The target was a plasmid stabilization protein from Flavobacteriales, with this sequence: MKREVVITPRAKMEVEEIFNYLETKWNNEVKRKFSNKINSTIQLIVENPELFPISSINKKIRKVVISKQTSLFYHYNIKHIVIVSVFDTRQNPNKLKDLK

Its site combined a helical face (N36, K37, S40, T41, L44), a loop (N48, E50, L51, F52, P53) and a strand running from R62 to I66.

The binder was a nanobody, numbered here sequentially rather than by an antibody scheme, and it started as: EVQLVESGGGLVQPGGSLTLSCAASGSKGPFIMLAWYRQAPGKKRELVAGIDIDGEASYMDSVKGRFTISRDNAKNSVYLQMNSLRAEDTAVYYCAAISSDPGVTLYWGQGTLVTVSS

Here is the predicted structure of the unmutated complex.
Amino acid sequence: MKREVVITPRAKMEVEEIFNYLETKWNNEVKRKFSNKINSTIQLIVENPELFPISSINKKIRKVVISKQTSLFYHYNIKHIVIVSVFDTRQNPNKLKDLK
Amino acid sequence: EVQLVESGGGLVQPGGSLTLSCAASGSKGPFIMLAWYRQAPGKKRELVAGIDIDGEASYMDSVKGRFTISRDNAKNSVYLQMNSLRAEDTAVYYCAAISSDPGVTLYWGQGTLVTVSS
């Protein structure tokens, strides 16, 4: 039984902010490459939800470094994989306090 | 092509120590995650410890306090210091690496056997 992927409103908004930044500062190809990394990461999580280490901040939240600047945070249960945040942990460390 | 070369496995007595090493090559940038998995006979593969590019480490409950994972980004290498070894730690240990280029891809080493026995 495959788990359903749920992307929270927070995570969706954060991804859109990153997409806008990449389009403005770089170009659409850089944005597309980042989108592909997110999709590939989600696929790995669906296939092996236990693969990525538990984050140091919250024992239920797992962290995946997507690029040098950006990490994806998720938790899962029997039915769902929940993407709770995607952001640059080096620039916004206080965002980790809000993952509950 | 990504290649993972493991070393350090062997036979050790209960209470002993071993250090596993894995050198990874073939990626243009540092791996975004390096990890050790193990598989004992008749059991499924399980994550033992992982460490991301920021140096954040995670451990399965049964090895916390006994095992320490570390990485050297300059050498693209990951290490597992295993102390206070027990019979239940006997398994084939696999190095794993996640590259973000060209896409997020998981790669496996061929494994190194650790046997904990009197």

In that design, M33 of CDR1 lay against target L51, F52 and P53, with framework Y37 and L47 and CDR3 I98 and L106 gathered around the same loop. CDR2 reached target K63 and V65, while V104 of CDR3 rested on the helix. All structures and effects on binding described here were computed, not measured.

Trial 1 changed A to R at position 57 in CDR2 and was predicted to be neutral. Neither side chain made lasting contact with the target, which probably explains why a long, charged residue was tolerated. Binder S100 gained a backbone hydrogen bond to target K37, but the starting sequence remained the working design.

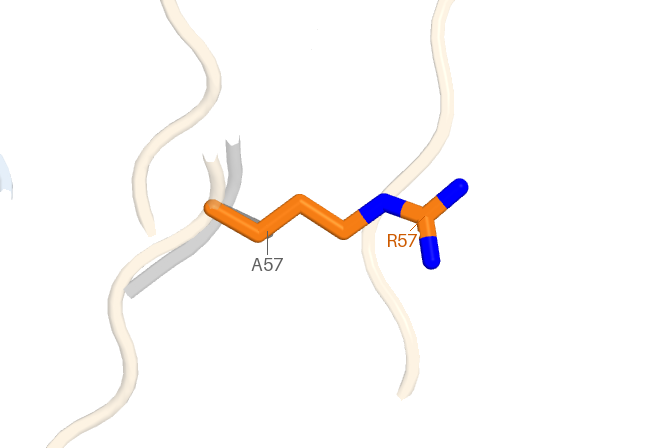
A to R at position 57, with the old binder laid onto the new pose, the old side chain gray and the new orange; target residues, blue in other close-ups, are too distant to be drawn. Throughout, dashed lines are the polar contacts of just the one model drawn; some don't hold up in repeat predictions, and the text doesn't count them.

Trial 2, S to W at position 58 in CDR2, was also predicted to be neutral. Tryptophan kept serine's contact with target P53 but lost its hydrogen bond to the backbone of target I54. Elsewhere, binder V104 gained a backbone hydrogen bond to target S40, and binder D54 lost its salt bridge to target K63. These changes may have cancelled out.

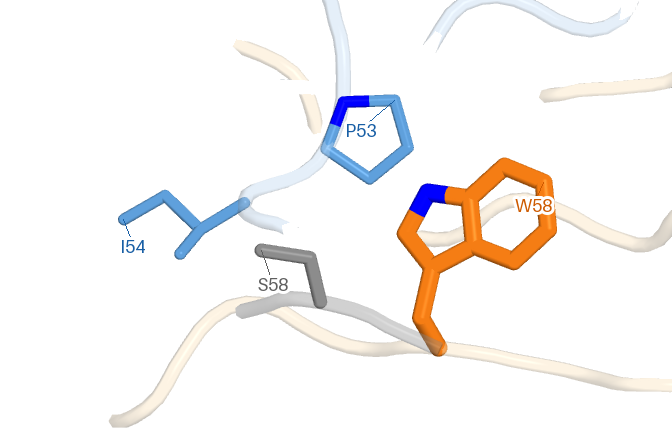
S to W at position 58, with target P53 and I54.

Trial 3 paired I to L at position 32 in CDR1 with T to A at position 105 in CDR3, for a neutral prediction. Leucine sat against target V65, I66 and S67, where isoleucine had only grazed V65 and I66, and the alanine brushed target L44. In exchange, binder I53 came off target V65 and binder V104 off target S40, so packing seemed merely redistributed.

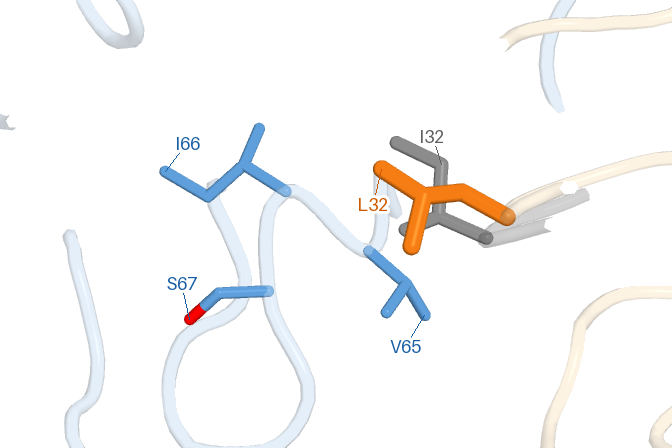
I to L at position 32, with target V65, I66 and S67.

Trial 4 made I to L at position 32 alone, and the predicted effect was again neutral. Leucine fitted more closely against target V65 and I66, but closer contact from a similarly sized hydrophobic residue brought no evident advantage. The working design kept isoleucine.

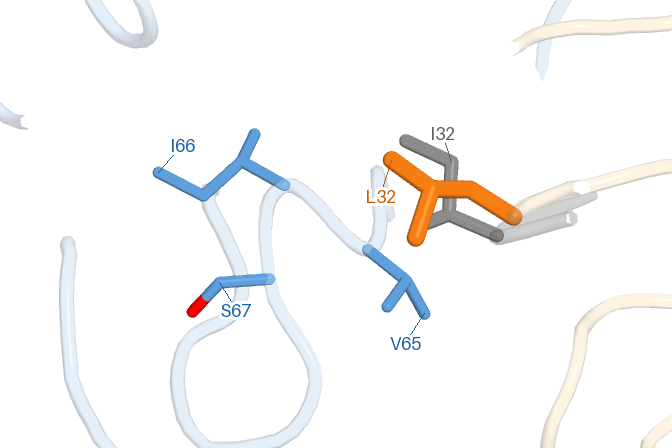
I to L at position 32 as a single mutation, with target V65, I66 and S67.

Trial 5 changed E to A at position 56 in CDR2 and was predicted to be strongly beneficial. Glutamate had formed a salt bridge with target K63, whereas alanine rested against target P53. Binder D54 also lost its bridge to K63, while binder I32 settled onto target I66 and the backbone of binder S100 bonded to target K37. Exposed salt bridges often barely repay the cost of shedding water, so a methyl group beside the proline ring may have let the nanobody seat better. This became the working design.

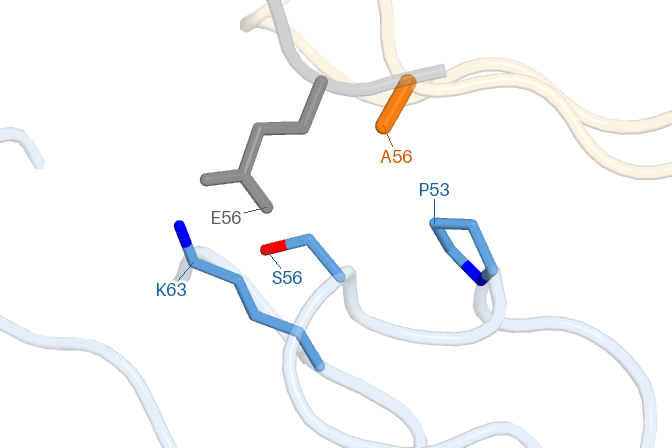
E to A at position 56, with target P53, S56 and K63.

Trial 6 combined I to F at position 32 with L to I at position 106 in CDR3, a pair predicted to be deleterious. Phenylalanine met target V65 and S67 instead of I66, while position 106 stayed on target L44. Binder I53 lost target V65, and binder I98 lost target F52. The larger ring may have displaced neighbouring packing, though neither mutation was tested alone.

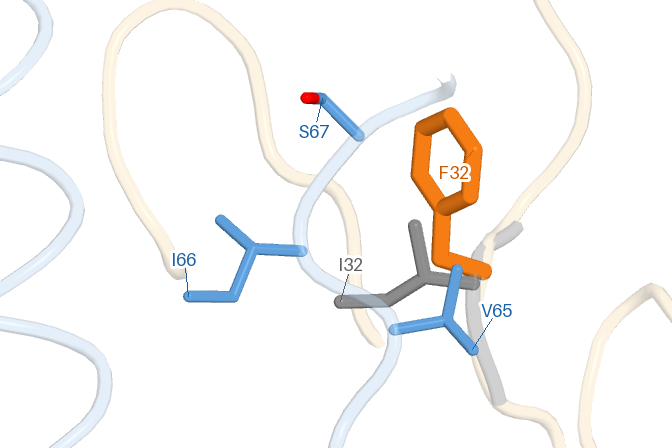
I to F at position 32, with target V65, I66 and S67.

In trial 7, D to T at position 52 and D to Q at position 54, both in CDR2, were together predicted to be strongly deleterious. Binder D52 had lain against target P53, and D54 had skimmed target K63 and V65. The variant could not be placed reliably on the target, so its contacts could not explain the loss or assign it to either mutation.

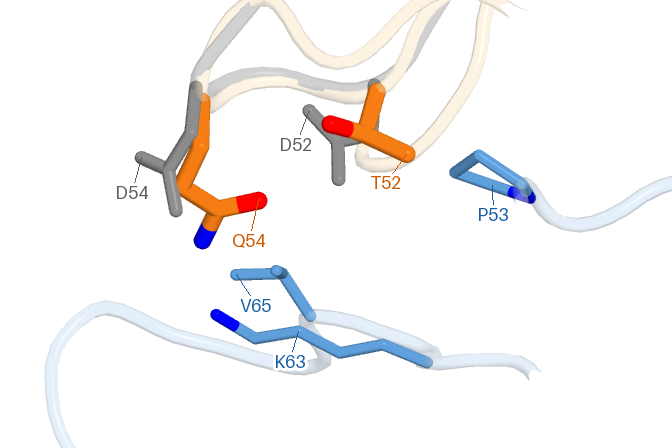
D to T at position 52 and D to Q at position 54, laid onto the earlier design's pose, with target P53, K63 and V65.

Trial 8 changed I to H at position 32, and the prediction was strongly deleterious. Isoleucine had leaned on target I66, while the histidine variant had no dependable binding arrangement. Since leucine had been tolerated in the starting design, this spot plausibly suited an aliphatic side chain better than a polar ring.

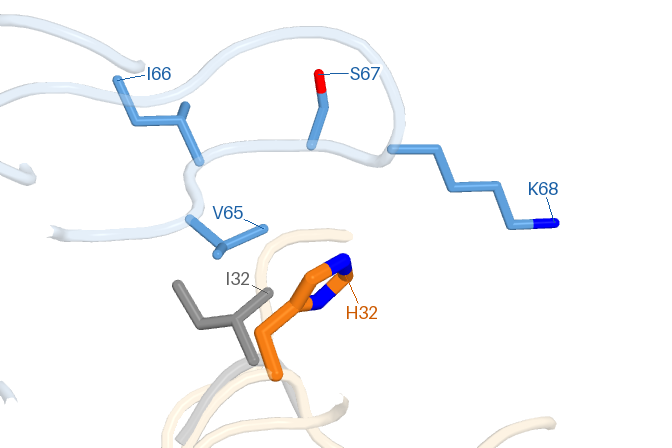
I to H at position 32, with target V65, I66, S67 and K68.

Trial 9, S to N at position 58, was predicted to be beneficial. In the working design, serine made only glancing contact with target L51 and P53. Asparagine sat against P53 and hydrogen-bonded to the backbone of target E50 and L51. Its amide apparently had the reach that serine lacked and a bonding geometry that tryptophan had not supplied. N58 joined A56 in the working design.

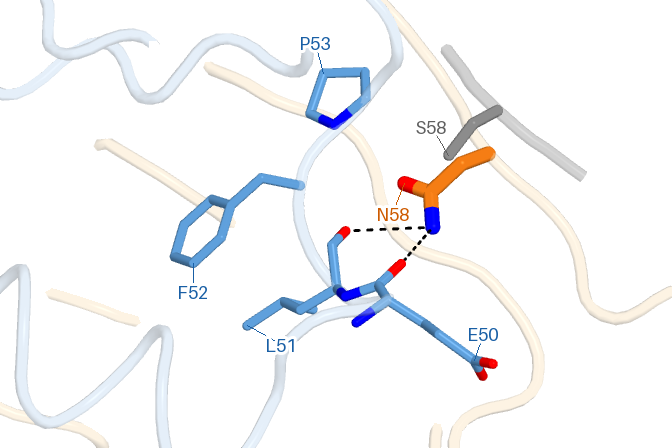
S to N at position 58, with target E50, L51, F52 and P53.

Trial 10 changed A to I at position 56, with a neutral predicted effect. Both residues lay against target P53, and the extra carbons found no new partner. A methyl group seemed sufficient, and alanine stayed.

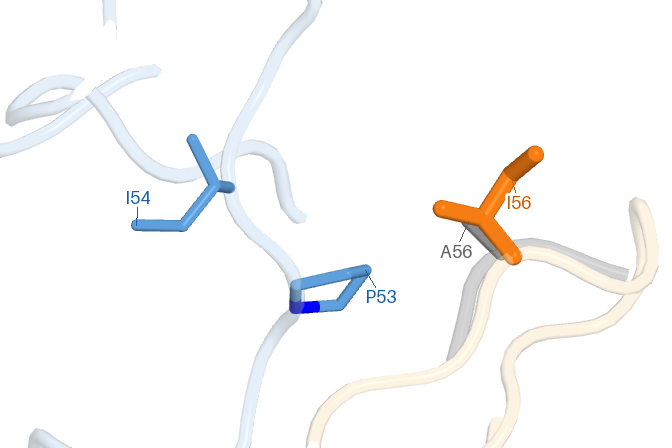
A to I at position 56, with target P53 and I54.

Trial 11 changed M to D at position 33 in CDR1 and was predicted to be strongly deleterious. Methionine had spanned target L51, F52 and P53, and with aspartate no convincing complex emerged. The likely reason is that a short, charged side chain both gave up that packing and would be costly to bury against a hydrophobic patch.

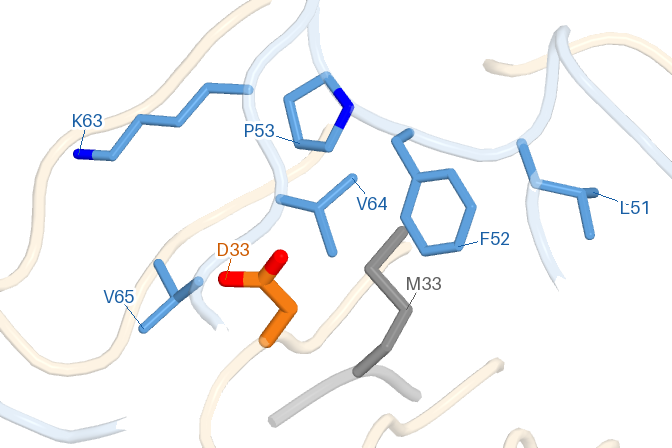
M to D at position 33, with target L51, F52, P53 and K63 to V65.

Trial 12 joined A to W at position 35 in CDR1 with A to I at position 56, and the combination was predicted to be strongly deleterious. Binder A35 had just reached target L51, with A56 on target P53; the variant's placement was uncertain. Because isoleucine at 56 had been neutral alone, tryptophan was the probable cause, perhaps finding too little room beside L51.

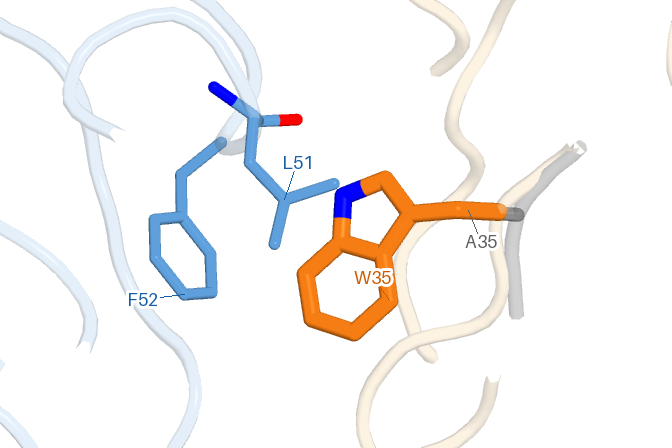
A to W at position 35, laid onto the earlier design's pose, with target L51 and F52.

For trial 13, D to M at position 54, the prediction was neutral. Aspartate had been at the fringe of target K63 and V65, and methionine only brushed V65. The charge therefore looked dispensable. That casts some suspicion on position 52 in trial 7, although methionine cannot stand in for glutamine.

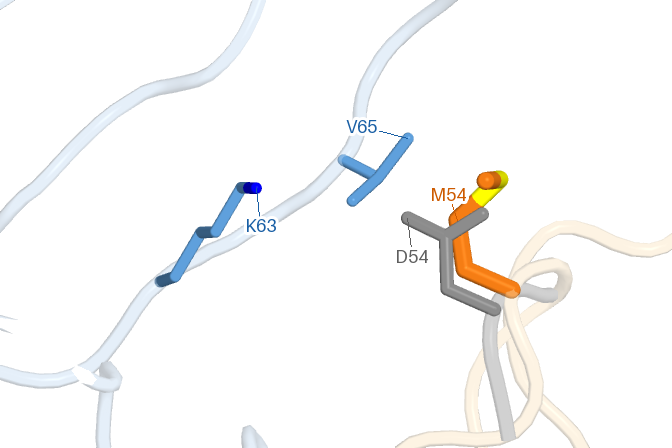
D to M at position 54, with target K63 and V65.

Trial 14 made two CDR3 mutations, I to D at position 98 and P to Q at position 102, and was predicted to be strongly deleterious. Binder I98 had bridged target L44 and F52, whereas P102 had scarcely met target K37. No trustworthy bound structure resulted. A carboxylate between hydrophobic residues is the likelier problem, but the mutations were not separated.

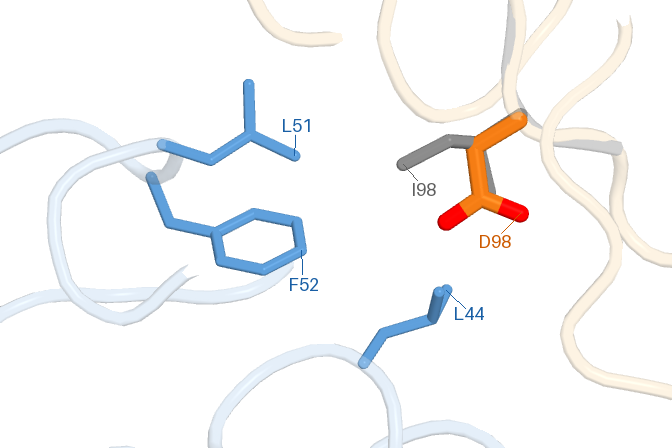
I to D at position 98, laid onto the earlier design's pose, with target L44, L51 and F52.

Trial 15 changed G to L at position 29 and M to Q at position 33, both in CDR1, with a deleterious predicted result. Position 29 had no lasting target contact either way. Glutamine kept target L51 and F52 and hydrogen-bonded to the L51 backbone, but lost P53, while binder I98 gained contact with L51. If position 33 was responsible, a neutral amide was less disruptive than aspartate, yet its hydrogen bond did not replace methionine's nonpolar coverage.

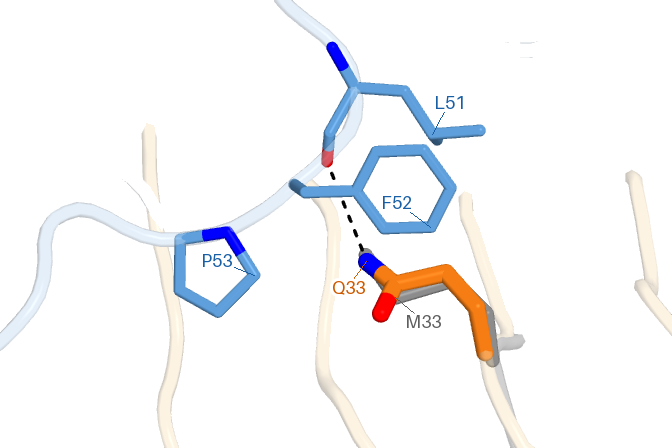
M to Q at position 33, with target L51, F52 and P53.

Trial 16 combined A to T at position 57 with P to D at position 102 and was predicted to be beneficial. The mutated residues' own contacts did not explain it: threonine grazed target P53 as alanine had, and aspartate lost proline's light touch on target K37. Nearby, however, binder S100 gained a hydrogen bond to K37, and the backbone of binder V104 bonded to target S40. Replacing proline may have let CDR3 adjust to the helix, but neither mutation can be credited alone. Both entered the working design.

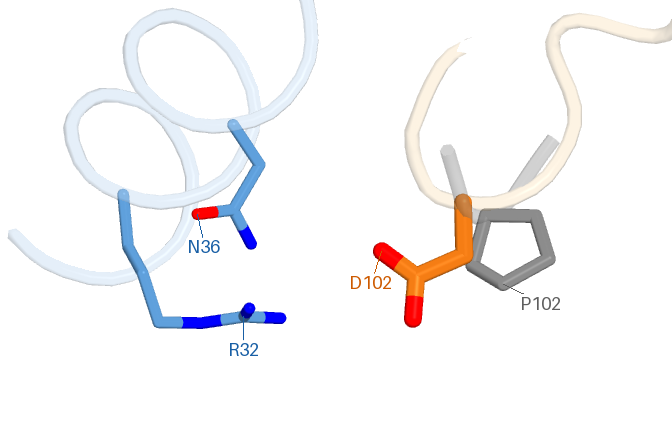
P to D at position 102, with target R32 and N36.

Trial 17 combined A to F at position 56 with N to R at position 58 and was predicted to be strongly deleterious. Both original residues had rested on target P53, with asparagine also bonding to the backbone of target E50 and L51. The variant had no well-defined position on the target. Two bulky side chains may have crowded the loop and removed those bonds, though their separate effects are unknown.

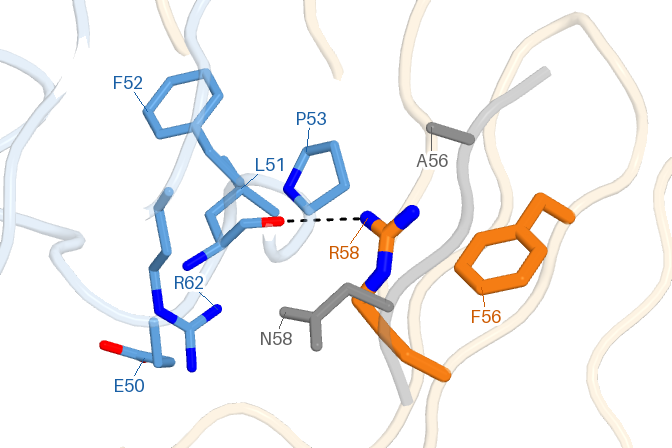
A to F at position 56 and N to R at position 58, with target E50 to P53 and R62.

The best design overall came from trial 16 and was predicted to be far better than the start, with a confidently modelled interface. It carried E to A at position 56, A to T at position 57, S to N at position 58 and P to D at position 102: EVQLVESGGGLVQPGGSLTLSCAASGSKGPFIMLAWYRQAPGKKRELVAGIDIDGATNYMDSVKGRFTISRDNAKNSVYLQMNSLRAEDTAVYYCAAISSDDGVTLYWGQGTLVTVSS

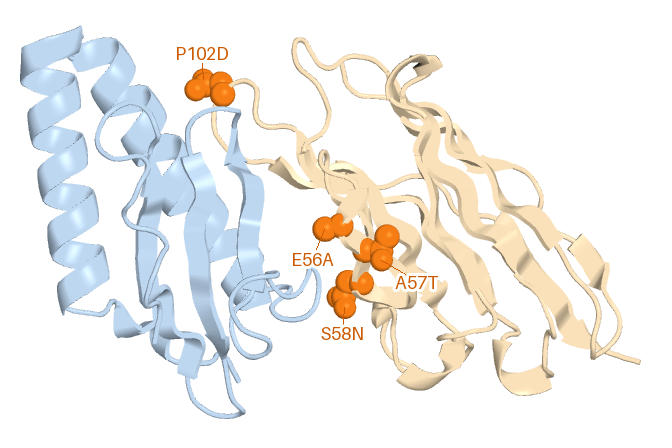
The final complex, with the target pale blue, the binder pale orange and side chains that differ from the start as orange spheres.

Taken together, the predictions favored nonpolar coverage of the target's L51, F52 and P53 loop, centred on binder M33 and I98 and supported by framework Y37 and L47. In CDR2, they favored alanine or isoleucine over glutamate at 56, and asparagine at 58 to bond to the loop's backbone, with D52 best left in place. An aliphatic residue at binder position 32 suited the strand around target I66. Along the target helix, binder V104 and L106 supplied packing, while S100 and the V104 backbone supplied hydrogen bonds. Binder T57 and D102 were favored as a pair, although positions 54 and 57 each tolerated a very different side chain.

The predictions argued against aspartate at binder position 33 and histidine at 32. With less certainty, because the mutations came in pairs, they also argued against glutamine at 33, charge at 98, large rings at 32 or 35, and bulky residues at 56 and 58 together.